The target is bacterial thioredoxin: MSSTPKGGTEEFIVHVTDASFDGVVTSDRPVLIDFWAPWCGPCRVIAPVLDELARELGDQVTIGKVNVDEHPGLAGRFGVQAIPQLIFFKDGTEKDRIVGAAPKREIVKRLDALRD

The starting antibody Fv, numbered sequentially along each chain: VH: QVQLVESGGGVVRPGRSLRLSCAASGFTFSWHAMNWVRQAPGKGLEWVAYIEPRGMLTYYRDSVKGRFTISRDDSKNTLYLQMNSLRTEDTAVYYCAREEFNFDEDDSVYSVMDVWGLGTTVTVSS VL: DIVMTQSPLSLSVTPGEPASISCRSSQSLLDEFGINRLDWYLQKPGHSPQLLIYLASNRFSGVPDRFSGSGSGTEYTLKISRVEAEDVGVYYCMQSLQKPYTFGQGTKLEIK

All structures and binding effects here come from computation, not measurement, and may be mistaken.

## Mutant 1

We begin with heavy-chain Trp31Glu and light-chain Phe33Tyr, and the pair comes out behind in the prediction. In the parent sequence, our best design at any given point, Trp31 in CDR-H1 rests against the target's Trp39 and Arg44. Phe33 in CDR-L1 lies across target Ala102, Pro103 and Glu106, with a backbone hydrogen bond to Arg105. Both changes make a contact more polar, but the mutant cannot be placed reliably on the target, and we cannot divide the blame.

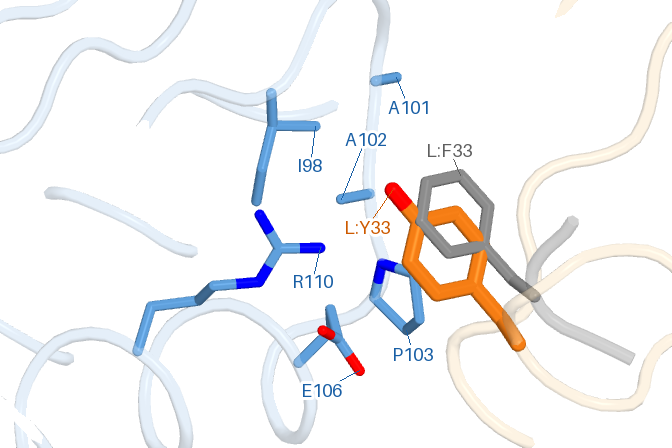
Light-chain Phe33Tyr near target Ala102, Pro103 and Glu106, with the old side chain in gray, the new one in orange and the target's residues in blue. Throughout, dashed lines are the polar contacts of just the one model drawn; the text follows the consensus of the predictions, so the two can differ.

## Mutant 2

Heavy-chain Trp31Glu/Val109Trp also comes out behind the parent sequence. The ring beside target Trp39 again becomes an acid, while the small CDR-H3 valine that meets target Ala101 becomes very bulky. Lost packing or crowding could be responsible, but there is no dependable model of this complex to check.

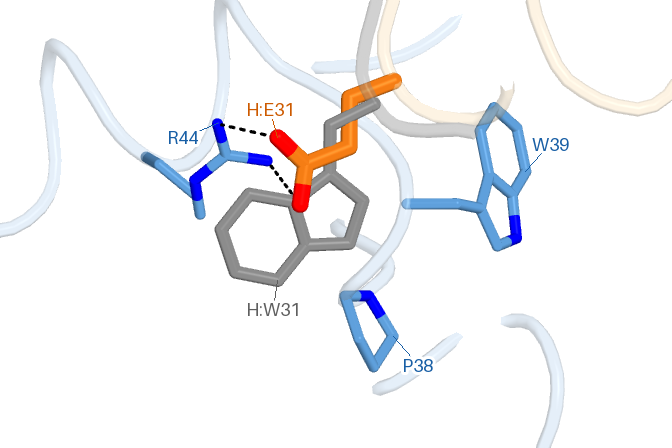
Heavy-chain Trp31Glu beside target Pro38, Trp39 and Arg44.

## Mutant 3

Now take a single change, light-chain Phe33Ser. The prediction puts it behind. The new contacts are uncertain, but serine is too small to cover target Ala102, Pro103 and Glu106 as phenylalanine does, so lost nonpolar contact is a reasonable inference.

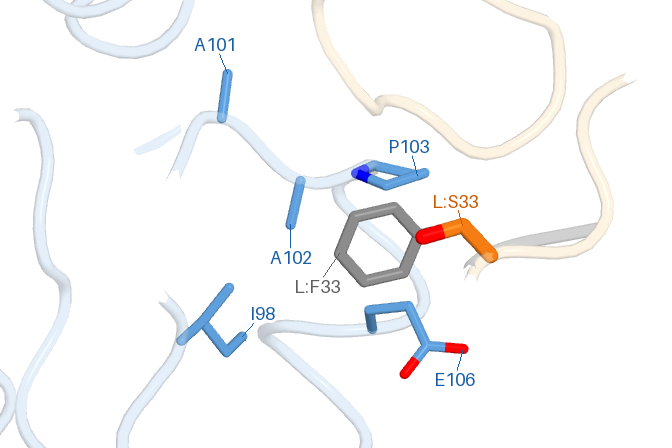
Light-chain Phe33Ser, overlaid on the parent's pose, near target Ala102, Pro103 and Glu106.

## Mutant 4

With heavy-chain Phe101Arg, in CDR-H3, the design comes out behind. The phenylalanine sits on Gly41 and Pro42, in a target helix. Those residues offer a ring somewhere to lie, and have no charge to pair with arginine. That mismatch may be the cost, although the mutant's position on the target is unresolved.

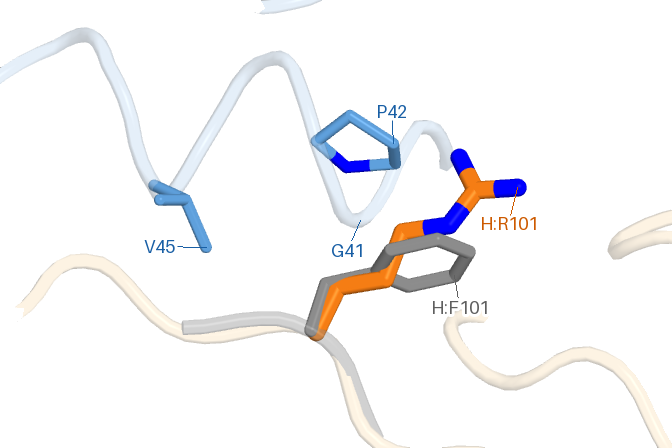
Heavy-chain Phe101Arg, overlaid on the parent's pose, with target Gly41, Pro42 and Val45.

## Mutant 5

Next is heavy-chain Ala33Glu/Asn102Gly, which comes out ahead in the prediction. Ala33 in CDR-H1 has no consistent contact with the target, and the glutamate only grazes target Pro42. Position 102 in CDR-H3 brushes target Val45 both before and after. These contacts do not explain the gain. Glycine might let the loop bend more comfortably, but neither change is tested alone. Both enter the parent sequence.

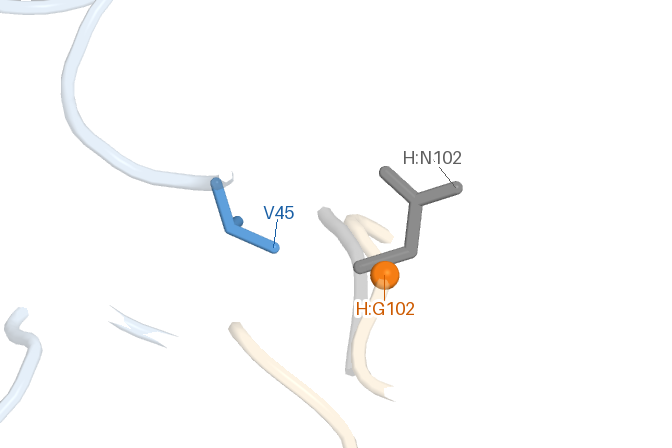
Heavy-chain Asn102Gly next to target Val45.

## Mutant 6

Combine heavy-chain Phe101Met with light-chain Ile35Leu, and the result falls far behind. A flexible chain replaces the ring on target Gly41 and Pro42, and a CDR-L1 residue at the fringe of target Pro103 and Arg105 changes its branching. The ring is the more substantial contact and so the likelier loss, but we have no trustworthy pose to confirm that.

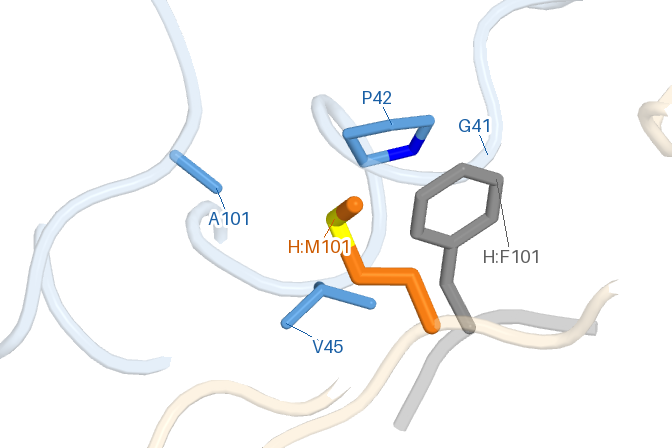
Heavy-chain Phe101Met with target Gly41, Pro42, Val45 and Ala101.

## Mutant 7

Heavy-chain Phe103Leu/Val109Tyr, both in CDR-H3, comes out ahead. In the parent sequence, Phe103 contacts Val45 and Val49 on the target helix, and leucine keeps only Val45. Val109 contacts target Val45 and Ala101, and tyrosine keeps only Ala101. So reaching more of the target is not what wins here. Perhaps the loop fits better, though the contacts do not show why. We carry both changes forward.

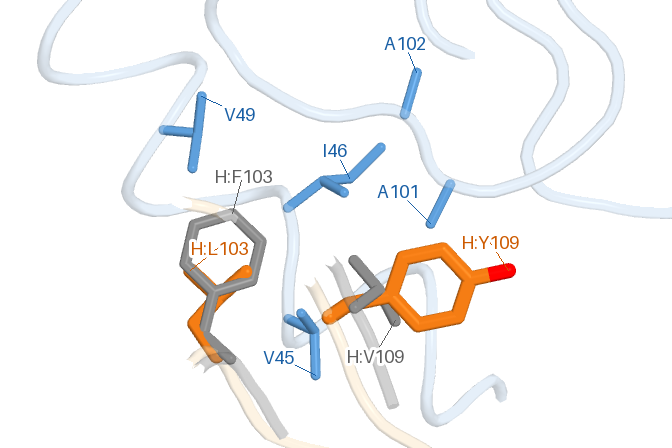
Heavy-chain Phe103Leu/Val109Tyr among target Val45, Ile46, Val49, Ala101 and Ala102.

## Mutant 8

Heavy-chain Trp31Ile comes out about level in the prediction. Isoleucine leans on target Trp39 and Arg44 just as tryptophan does, which suggests that a sizeable nonpolar side chain can serve here without a ring. Elsewhere, heavy-chain Phe101 trades target Pro42 for Val45, heavy-chain Tyr109 also reaches Val45, and light-chain Phe33 picks up target Ile98. The shuffle brings no clear advantage, and the parent sequence keeps Trp31.

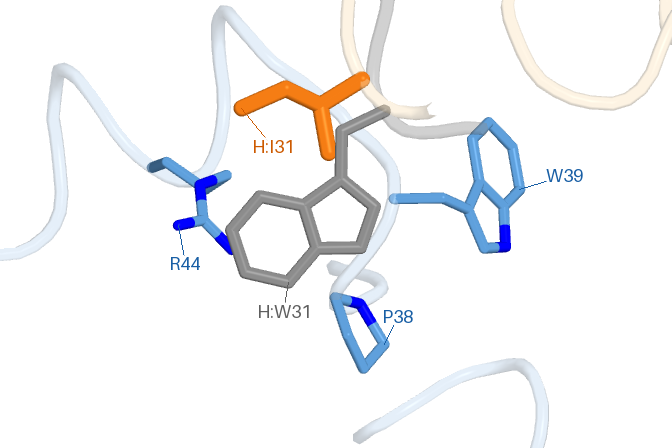
Heavy-chain Trp31Ile beside target Pro38, Trp39 and Arg44.

## Mutant 9

What about heavy-chain Trp31Ala/Leu103Phe? It comes out behind. Alanine only skims target Trp39, Gly41 and Arg44, giving up the tryptophan's close packing. The restored phenylalanine reaches target Ile46 and Ala102 as well as Val45. The loss could come from the shortened side chain at 31, from a poorer fit at 103, or from both.

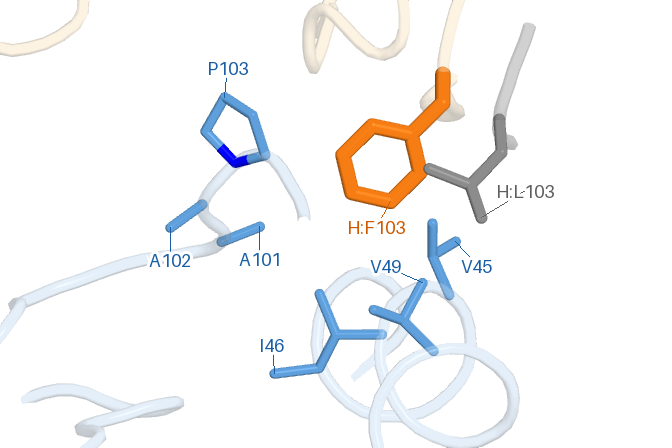
Heavy-chain Leu103Phe near target Val45, Ile46, Val49 and Ala102.

## Mutant 10

Heavy-chain Arg54Met with light-chain Phe33Met lands far behind in the prediction. Arg54, in CDR-H2, lies against target Trp39, and in the starting design it also forms a salt bridge with target Asp69. Methionine has no charge to offer there, and at light-chain 33 it has no flat face for the patch around target Pro103. Either loss could matter, and the modelled complex is too uncertain to tell us more.

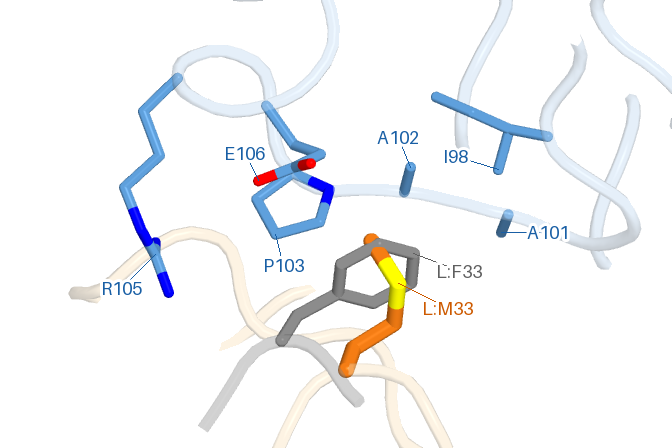
Light-chain Phe33Met near target Ala102, Pro103, Arg105 and Glu106.

## Mutant 11

On its own, heavy-chain Phe101Trp comes out ahead. Tryptophan keeps the contacts with target Gly41 and Pro42 and extends to Val45, while heavy-chain Tyr109 gains target Ala102. Glycine leaves the helix backbone exposed and proline pairs well with aromatic faces, so a broader ring plausibly covers this surface better. Here we can credit one change, and Trp101 joins the parent sequence.

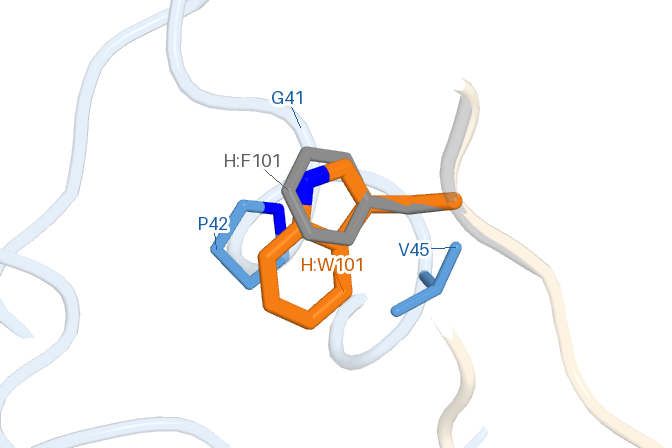
Heavy-chain Phe101Trp with target Gly41, Pro42 and Val45.

## Mutant 12

For heavy-chain Trp31Phe, the prediction is roughly a tie. Either ring nestles against target Pro38, Trp39 and Arg44, and the backbone hydrogen bond to Arg44 is preserved. As with isoleucine, the site seems to care more about nonpolar bulk than exact shape. Trp31 stays.

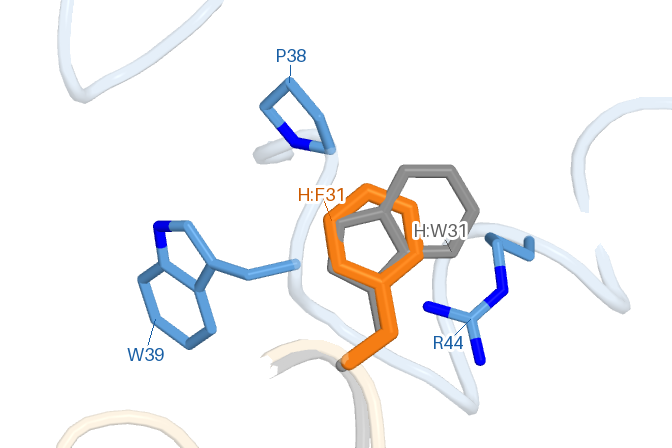
Heavy-chain Trp31Phe beside target Pro38, Trp39 and Arg44.

## Mutant 13

Heavy-chain Tyr109Val, a return to the starting residue, comes out ahead in the prediction. Tyrosine contacts target Ala101 and Ala102, whereas valine contacts Ala101 and Val45. The compact side chain may sit better between the target's loop and helix. Notice that tyrosine arrived in a successful pair, and may simply have ridden along with Leu103, although position 101 has changed since then. The parent sequence now has Val109.

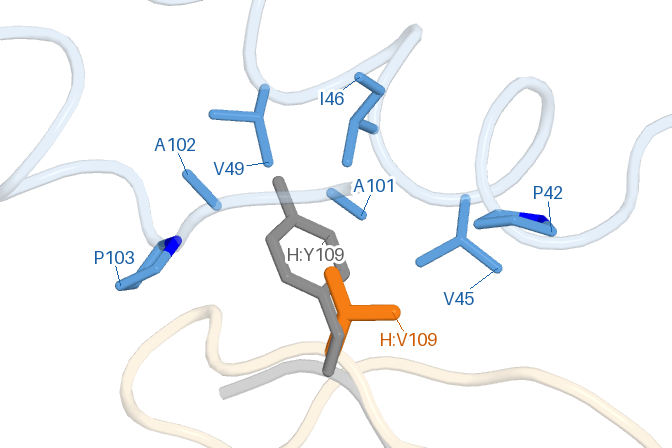
Heavy-chain Tyr109Val among target Pro42, Val45, Ala101 and Ala102.

## Mutant 14

Light-chain Phe33Ile puts the design behind. Isoleucine holds on to target Pro103, but loses Ala102, Glu106 and the backbone hydrogen bond to Arg105. A close approach between like charges, heavy-chain Asp107 and target Glu52, also disappears, without rescuing the result. Being hydrophobic is apparently not enough at this position: the reach and shape of the ring seem to count.

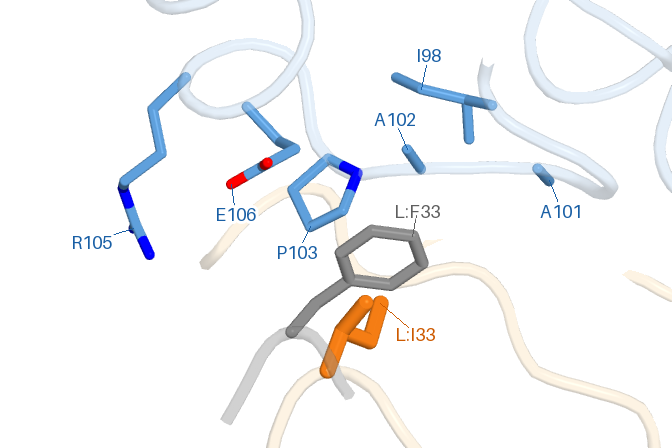
Light-chain Phe33Ile near target Ala102, Pro103, Arg105 and Glu106.

## Mutant 15

With heavy-chain Trp101Met/Ser108Asp, the mutant comes out far behind. Methionine still meets target Gly41 and Pro42. Ser108 in CDR-H3 has only glancing contact with target Pro103 and Arg105, whereas aspartate makes a salt bridge to Arg105, and heavy-chain Asp107 is no longer close to target Glu52. That all sounds favorable, so the contacts alone do not explain the drop. Methionine may be a poor substitute for a broad ring, as mutant 6 also hints, but neither mutant isolates it.

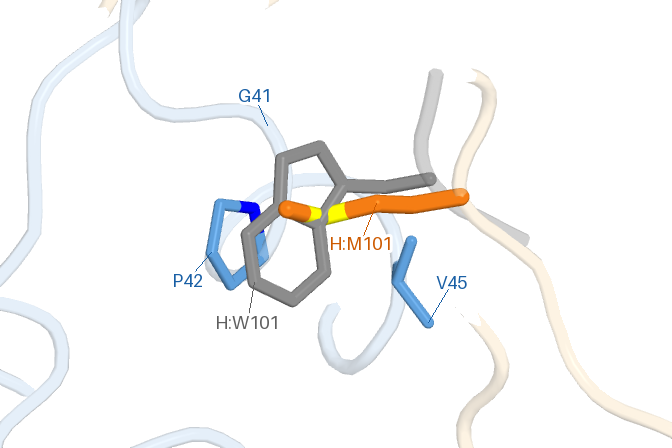
Heavy-chain Trp101Met with target Gly41, Pro42 and Val45.

## Mutant 16

The prediction places heavy-chain Gly102Val/Leu103Gln far behind the parent sequence. The contacts hardly move: position 102 still brushes target Val45, glutamine takes over leucine's contact with that valine, and heavy-chain Val109 adds target Pro42. Chemistry offers two possible reasons. A polar amide is a poor partner for a nonpolar side chain, and valine restricts a backbone that glycine leaves free. We cannot separate them here.

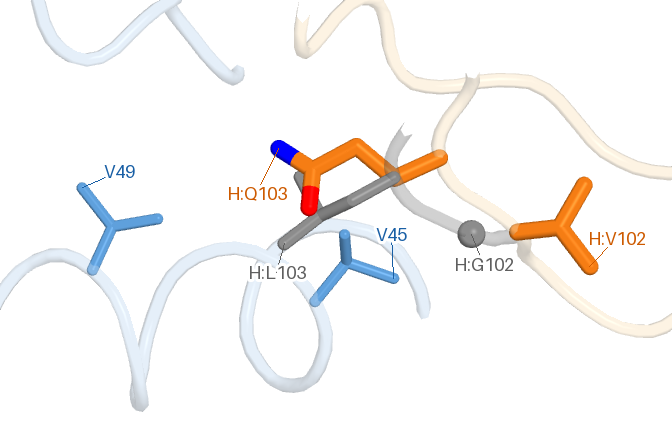
Heavy-chain Gly102Val/Leu103Gln beside target Val45 and Val49.

## Mutant 17

Heavy-chain Trp101Tyr together with light-chain Phe33Val comes out far behind in the prediction. Tyrosine retains target Gly41 and Pro42 and also reaches Val45. The valine, however, makes no lasting contact, so the phenylalanine's hold on target Ala102, Pro103, Arg105 and Glu106 is gone. That points toward the light-chain change, in line with mutants 3 and 14, though the smaller ring at heavy-chain 101 may contribute.

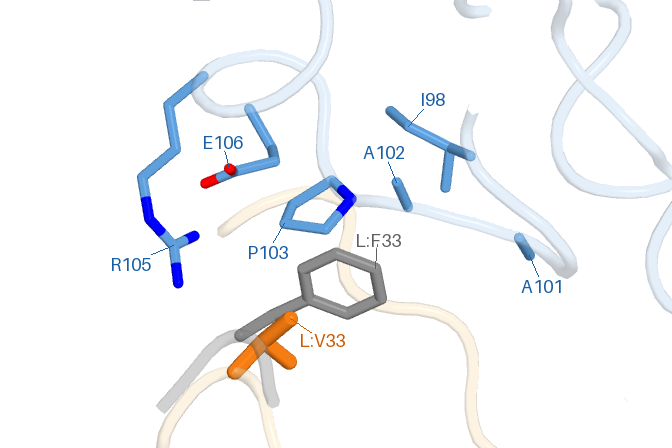
Light-chain Phe33Val near target Ala102, Pro103, Arg105 and Glu106.

## What the predictions favor

The best design overall is mutant 13, which comes out far ahead of the start and has a confidently predicted interface. It carries heavy-chain Ala33Glu/Phe101Trp/Asn102Gly/Phe103Leu, with the light chain unchanged.

Its sequence: VH: QVQLVESGGGVVRPGRSLRLSCAASGFTFSWHEMNWVRQAPGKGLEWVAYIEPRGMLTYYRDSVKGRFTISRDDSKNTLYLQMNSLRTEDTAVYYCAREEWGLDEDDSVYSVMDVWGLGTTVTVSS VL: DIVMTQSPLSLSVTPGEPASISCRSSQSLLDEFGINRLDWYLQKPGHSPQLLIYLASNRFSGVPDRFSGSGSGTEYTLKISRVEAEDVGVYYCMQSLQKPYTFGQGTKLEIK

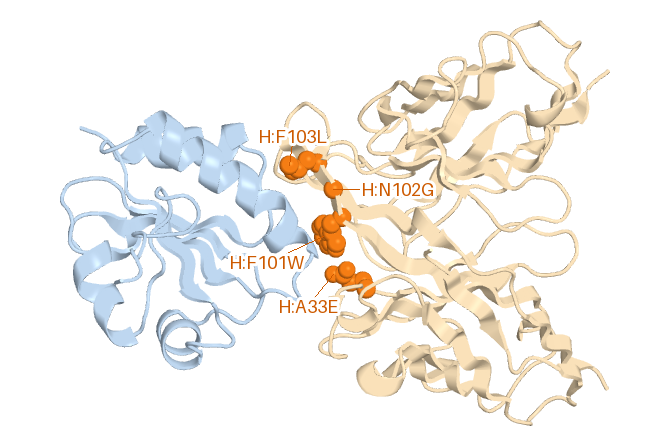
The final complex, with the target in pale blue, the binder in pale orange and the side chains that differ from the start as orange spheres.

So what does this thioredoxin want from a binder? The predictions most clearly favor two aromatic anchors. Heavy-chain 101 covers target Gly41 and Pro42, where tryptophan does better than phenylalanine and arginine does worse. Light-chain 33 covers target Ala102, Pro103 and Glu106, and favors phenylalanine: every mutant that replaces it falls behind, with serine and isoleucine each tested alone.

Around those anchors, the predictions favor nonpolar bulk at heavy-chain 31 against target Trp39 and Arg44, with tryptophan, phenylalanine and isoleucine about equal. At heavy-chain 109, between target Val45 and Ala101, they prefer compact valine to tyrosine. Heavy-chain Leu103 against target Val45 is supported only through paired changes, as are heavy-chain Gly102 and Glu33. The best model also keeps heavy-chain Arg54 on target Trp39 and Asp69, heavy-chain Asp107 on target Lys104, and light-chain Ile35 on target Pro103.

The predictions argue against shrinking the anchors and, less directly, against tiny or acidic residues at heavy-chain 31 or a polar one at heavy-chain 103. An added salt bridge is no guarantee of a gain. What they favor on this surface is nonpolar side chains of the right size and shape.